Varying an antibody against the KH-like domain of Der

The surface this antibody covers, on the KH-like domain of the GTPase Der from Mesoplasma florum, has three parts: a lysine-rich N-terminal stretch leading into a helix, a set of strands bearing hydrophobic side chains, and a loop with an exposed glutamate. The binder is an Fv, a pair of heavy and light variable domains.

Target: KKIKTSVFNEVLNKAQLINPAPNFNGGRLKIYYGAQVEAYLPTFVLFVNNPDYVHFSYKRFLENQIRLQFGFEGVPMSIIFRERK

Starting design: VH: QVQLQQSGPRLVRPSQTLSLTCAISGDSVSSELVDWSWIRQSPSRGLEWLGRTLYHIGWSNKYAVSVESRITVNPDTSRNQFTLQLNSVTPEDTALYYCARSDLGKPSAYSFDYWGQGTLVTVSS VL: QSALTQPASVSGSPGQSITISCTGTSSDDLDWDALHWYQQHPDKAPKVLLYEVSFRPSGVSSRFSGSKSGNTASLTISGLQAEDQADYHCQSVDSDGYRVFGGGTKLTVL

Co-folded model of the target and the binder:
Amino acid sequence: KKIKTSVFNEVLNKAQLINPAPNFNGGRLKIYYGAQVEAYLPTFVLFVNNPDYVHFSYKRFLENQIRLQFGFEGVPMSIIFRERK
Amino acid sequence: QVQLQQSGPRLVRPSQTLSLTCAISGDSVSSELVDWSWIRQSPSRGLEWLGRTLYHIGWSNKYAVSVESRITVNPDTSRNQFTLQLNSVTPEDTALYYCARSDLGKPSAYSFDYWGQGTLVTVSS
Amino acid sequence: QSALTQPASVSGSPGQSITISCTGTSSDDLDWDALHWYQQHPDKAPKVLLYEVSFRPSGVSSRFSGSKSGNTASLTISGLQAEDQADYHCQSVDSDGYRVFGGGTKLTVL
């Protein structure tokens, strides 16, 4: 099932408020927008200021939030970070 | 510059298989998260999405319910193209067929930013 | 079963503003943030006019704007010009990933 984009972004926004991303590789990650896309496995594309700012522990935090909120416990997923521009 | 060039027969007899090819330049059929779709257009049904192939980690195909029992969309990485096969055609399959690209890794996901030139296929005895 | 309904035709005079609607139902499972518009001139393939309701690709005039409310999306063309005479299609995606097109609207510039 594809999660509606507005619902997904509510979760992303709340996650960033409760656990702001750490400074990493010279900057702090900011996630502007995301969406689920249909692919071989559940796949989420997150549009950010700079993908190099993604710390692996923050990626894991985001994965856990998505699993908790949308019921993907025990399911492999792919999170892709793309520069918005 | 991405360009999509279609080829295939214009006349197909009922019960036969409709086969079309879409050759890609300026991009790769195996590009990550790029949707390669077939869409047809008829006066009675307008634009109708038929199906697509997509690569991310593995190949994934998805087909419209209305044709899923008859359709196959295949990538061909060696020729950088993808094909449509529609089995057991009837006159209701007469339409203008397009191939189209959508980059699902961009904010414009599920919009089709490049289209082939179109191939009018007539299914008739 | 999800469907997008558009008026079959719309007309306007040069300089006027016109609006083309794209309507689903309250029971549809469409992603209304992933709602796109295409312009199609005769004998040509459709071209993306707006994506995600209101965003214009590079090269699309600011005369074209989009909005949504509930289960209806709207394309507005201001300052209507002769070259705007074309077919217009809306398109979305449902919760299973199927792409759904509206029936199309023929715009006539009088």

Every structure and every effect on binding here is a computational prediction, not a measurement. Numbering runs sequentially along each chain rather than by an antibody scheme. Binder residues are marked heavy or light, and all others belong to the target. Each step is made from, and compared with, the best design so far, called the reference.

1. D to S at light position 31, with D to L at light position 33, gives a much poorer predicted binder. In the reference, light D31 forms a salt bridge with target K2 and hydrogen bonds to T5, which light D33 also rests against. The variant cannot be placed reliably. Losing that polar network is a plausible cause, though the two changes cannot be separated.

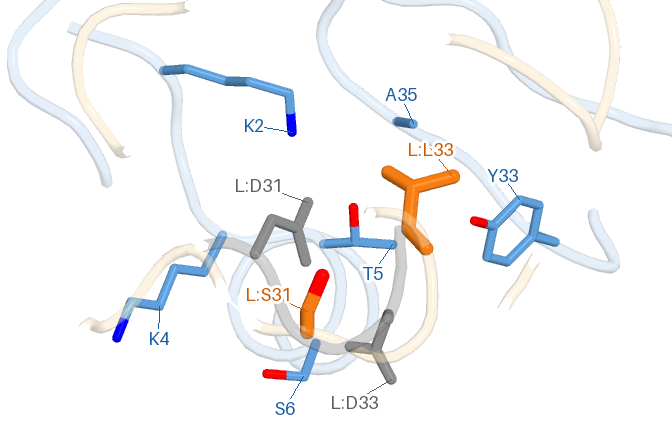
D to S at light 31 and D to L at light 33, overlaid on the reference pose near K2, T5 and S6, with old side chains gray, new ones orange and target residues blue. Here and below, any dashes link polar atoms that lie close in one sampled model; the text follows the consensus of the predictions, so the two can differ.

2. G to S at heavy position 105, with Y to F at heavy position 110, performs about the same in silico. Heavy 105 gives up its backbone hydrogen bond to target R82. Heavy F110, lacking a hydroxyl, loses the bond to the E38 backbone but lies against V37 as well as K2. Neither bond appears essential.

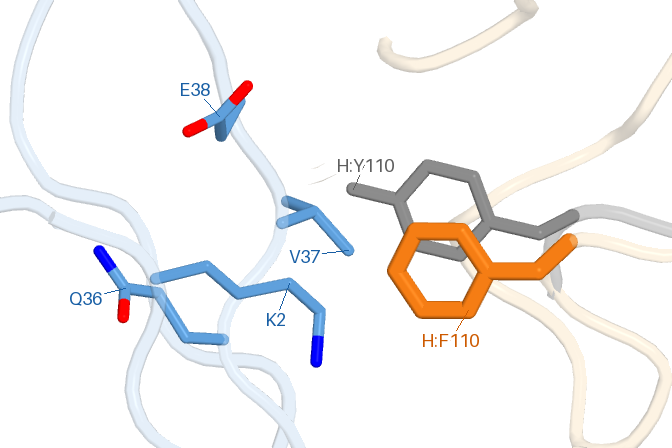
Y to F at heavy 110, with target K2, V37 and E38.

3. S to N at heavy position 60 underperforms in silico. The serine, in the second heavy loop, sits against target A39. No dependable pose emerges with asparagine, so the contacts leave the drop unexplained.

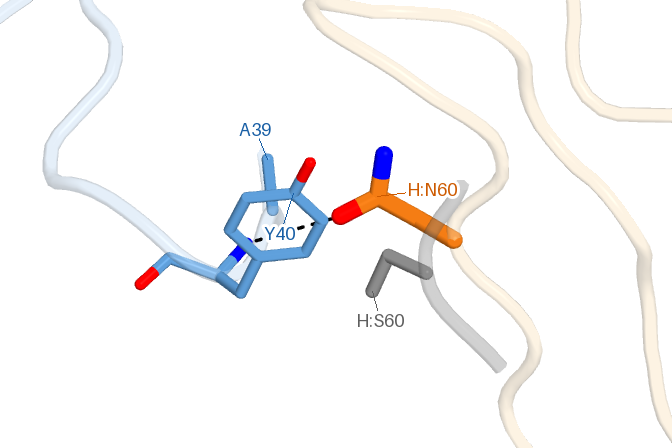
S to N at heavy 60, beside target A39 and Y40.

4. I to Y at heavy position 57 leaves predicted binding about level. The tyrosine keeps the isoleucine's contact with target L41 and also reaches S78. There seems to be room for a ring here, but no reward for it.

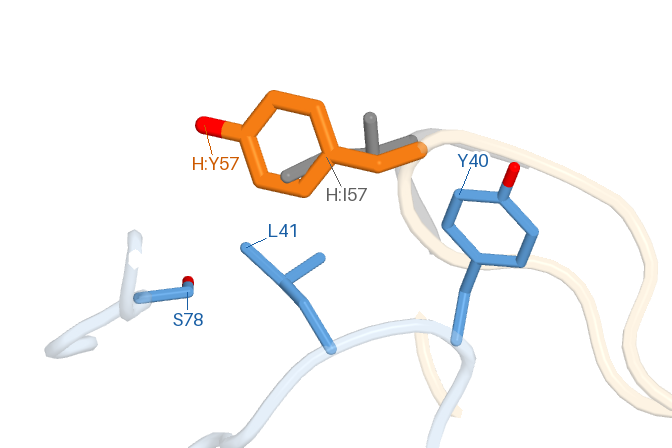
I to Y at heavy 57, with target Y40, L41 and S78.

5. S to D at heavy position 60, with P to A at heavy position 107, yields a comparable predicted binder. Heavy D60 hydrogen bonds to the target's Y40 backbone, and heavy 107 trades F47 for Y33. Nearby, heavy H56 gains a bond to T43, while it and heavy L54 lose touch with A39. Aspartate is about as large as asparagine, so bulk alone probably does not explain step 3.

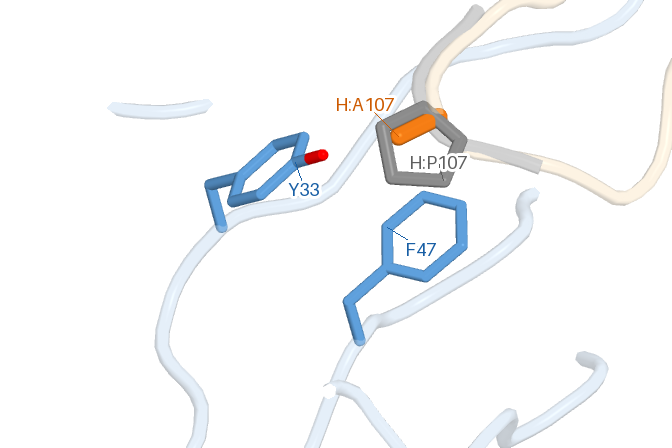
P to A at heavy 107, with target Y33 and F47.

6. With G to P at heavy position 58 and S to T at light position 95, expected binding hardly moves. The proline settles against target Y40, which glycine only grazes. The threonine keeps the backbone bond to K2 and adds contacts with K1 and K4. Heavy I57 loses L41, perhaps offsetting these gains. The starting design remains the reference.

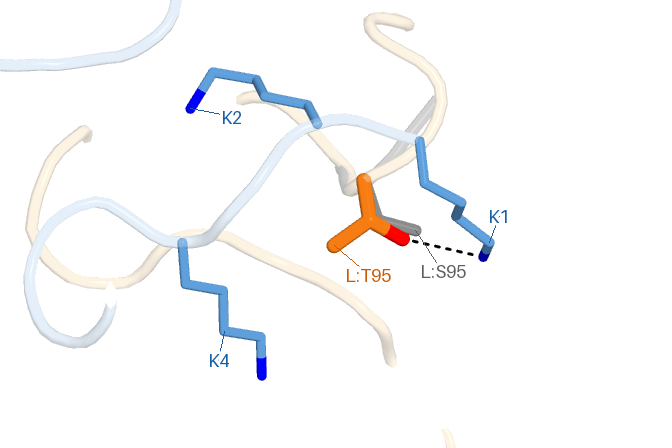
S to T at light 95, with target K1, K2 and K4.

7. G to F at light position 97 is expected to make a much stronger binder. Glycine, in the third light loop, only brushes target E38, whereas the phenyl ring lies against K1, K2, Q36, V37 and E38. It probably fills a gap between the N-terminal stretch and the end of a strand, burying the nonpolar parts of those residues. This variant becomes the reference.

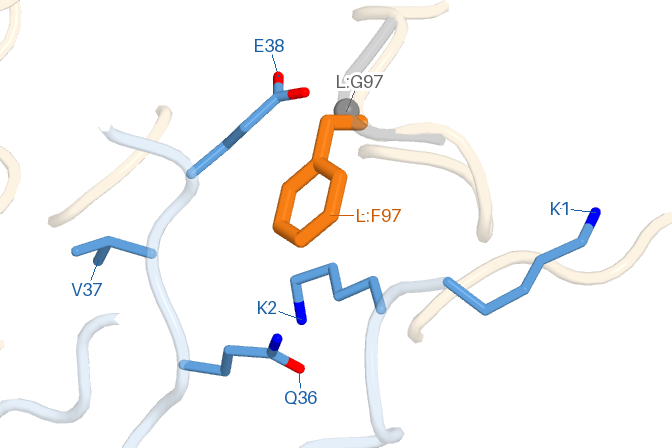
G to F at light 97, among target K1, K2, Q36, V37 and E38.

8. F to N at light position 97 is a poorer predicted binder. Asparagine still touches target K2 and E38 but no longer reaches K1, Q36 or V37. A small polar group apparently cannot replace the ring's broad face, and phenylalanine stays.

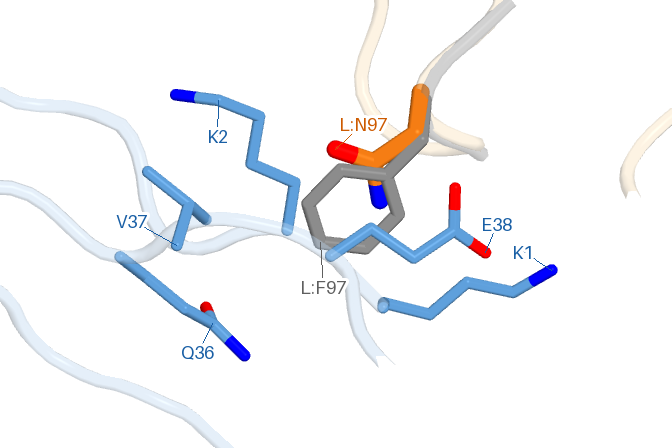
F to N at light 97, with target K2, Q36, V37 and E38.

9. G to L at heavy position 58, with P to Y at heavy position 107, roughly matches the reference in silico. The leucine leans on target Y40, and the tyrosine keeps F47 while adding Y33 and R84. The extra contact brings no clear benefit, and neither change is kept.

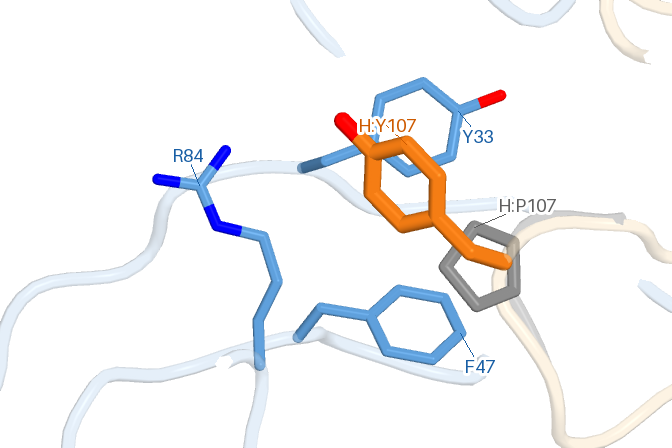
P to Y at heavy 107, with target Y33, F47 and R84.

10. D to L at light position 31, with S to E at light position 95, is expected to give a weaker binder. Light L31 makes no lasting contact, forfeiting the salt bridge to target K2 and the hydrogen bonds to T5. Light D33 also loses a bond to the S6 backbone, and heavy Y110 loses K2 and V37. Light E95 retains the backbone bond to K2, so the missing aspartate is the likelier cause, though it is not isolated.

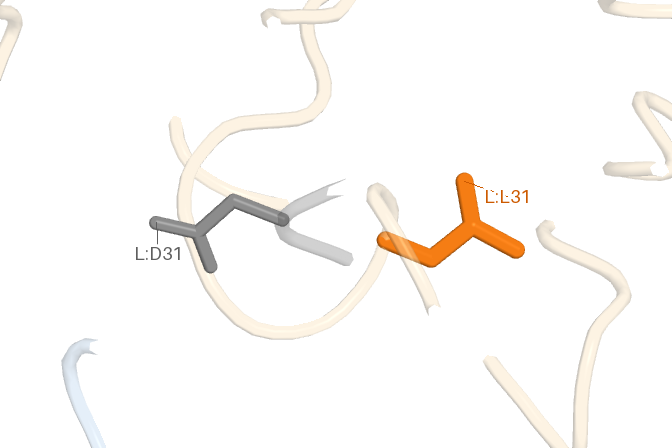
D to L at light 31, with the earlier binder overlaid on the new pose.

11. A to V at heavy position 109, with A to Q at light position 34, outperforms the reference by a wide margin in silico. Neither alanine holds a steady contact. Heavy V109 now meets target F47, a natural hydrophobic partner, while the longer, polar light Q34 hydrogen bonds to K2 and T5. Either or both may account for the gain, and both enter the reference.

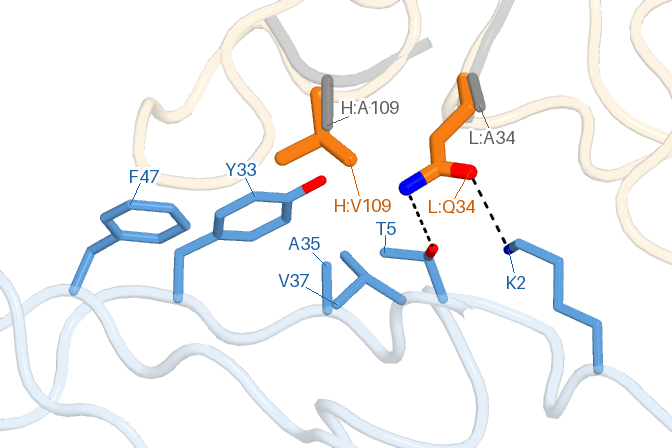
A to Q at light 34 and A to V at heavy 109, with target K2, T5 and F47.

12. L to V at heavy position 33, with G to L at heavy position 105, makes a similar predicted binder. The shorter valine nearly lets go of target I80. Heavy L105 covers V45, I80 and R82 but loses the backbone bond to R82. Gains and losses may cancel, and the reference stands.

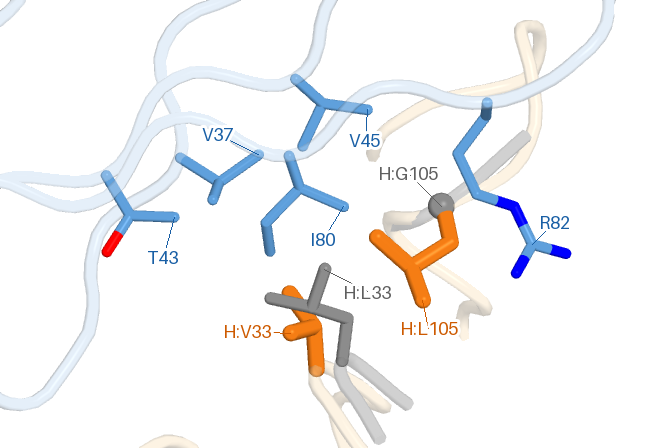
G to L at heavy 105 and L to V at heavy 33, with target V45, I80 and R82.

13. D to G at light position 33, with F to N at light position 97, underperforms in silico. Glycine gives up target T5 and the bond to the S6 backbone, and asparagine again misses Q36 and V37. Step 8 suggests that losing the ring could suffice, leaving the glycine's share unclear.

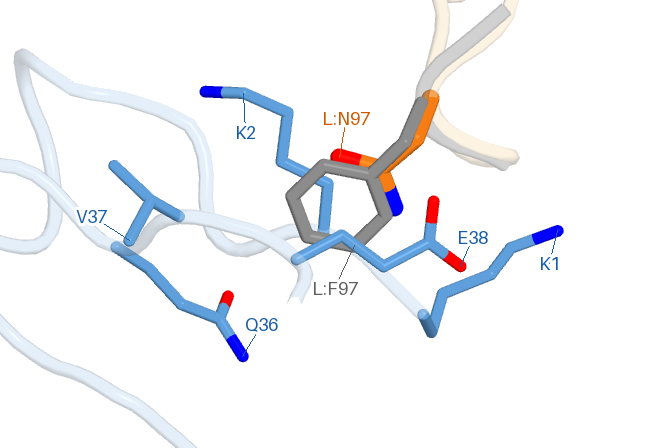
F to N at light 97, near target K2, Q36, V37 and E38.

14. S to G at heavy position 108, with F to K at light position 55, produces a better predicted binder. Neither old residue steadily touches the target, and both new ones only skim Y33, so direct contacts do not explain the gain. Glycine might let the third heavy loop settle more easily, but that is conjecture. Both changes are carried forward.

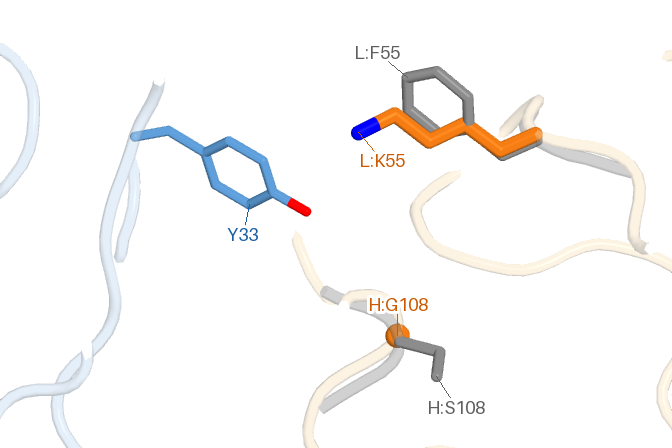
S to G at heavy 108 and F to K at light 55, near target Y33.

15. D to T at light position 33 is expected to bind about as well as the reference. Threonine stays against target T5 without bonding to the S6 backbone, suggesting that both this bond and the charge are dispensable. The aspartate stays.

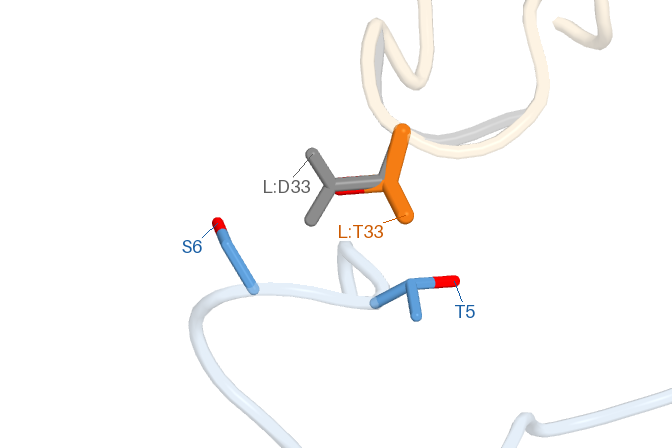
D to T at light 33, with target T5 and S6.

16. G to A at heavy position 58, with F to H at light position 97, comes out about even in silico. Alanine touches target Y40, and histidine preserves the ring's contacts with K2, Q36, V37 and E38. A flat ring may matter more here than strict hydrophobicity. Neither change is kept.

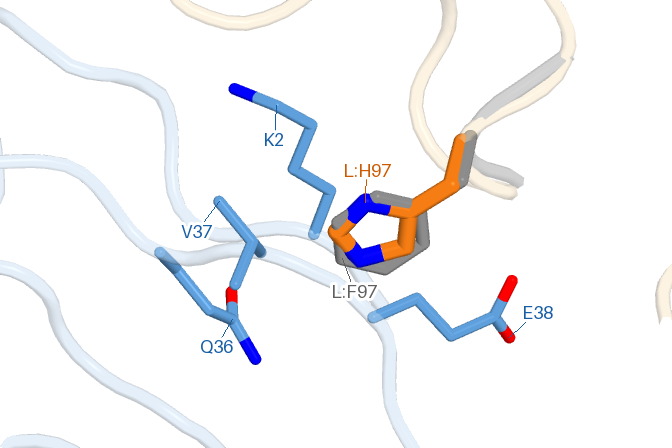
F to H at light 97, with target K2, Q36, V37 and E38.

The best design overall is the one from step 14, a much better predicted binder than the start, with a confidently modelled interface. It carries heavy G108 and V109 and light Q34, K55 and F97.

Final design: VH: QVQLQQSGPRLVRPSQTLSLTCAISGDSVSSELVDWSWIRQSPSRGLEWLGRTLYHIGWSNKYAVSVESRITVNPDTSRNQFTLQLNSVTPEDTALYYCARSDLGKPGVYSFDYWGQGTLVTVSS VL: QSALTQPASVSGSPGQSITISCTGTSSDDLDWDQLHWYQQHPDKAPKVLLYEVSKRPSGVSSRFSGSKSGNTASLTISGLQAEDQADYHCQSVDSDFYRVFGGGTKLTVL

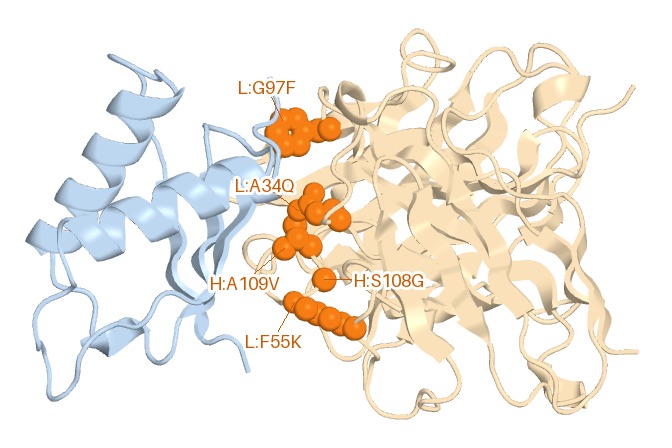
The final complex, with the target pale blue, the binder pale orange and side chains that differ from the start as orange spheres.

The predictions favor an aromatic ring at light 97, between target K2 and the stretch from Q36 to E38. Around K2 and T5 they favor polar partners, aspartate at light 31 and glutamine at light 34, and against F47 a small hydrophobic side chain, valine at heavy 109. The evidence for those three comes from paired changes, as it does for glycine at heavy 108 with lysine at light 55. Heavy R52 and K62 pair with E38, and heavy H56 lies across the strands, though no step tests them.

The predictions argue against glycine or asparagine at light 97, asparagine at heavy 60 and, probably, removing the acid at light 31. Heavy 57, 58, 105 and 107 accept larger side chains without a clear predicted gain, so added contact alone is a poor guide on this surface.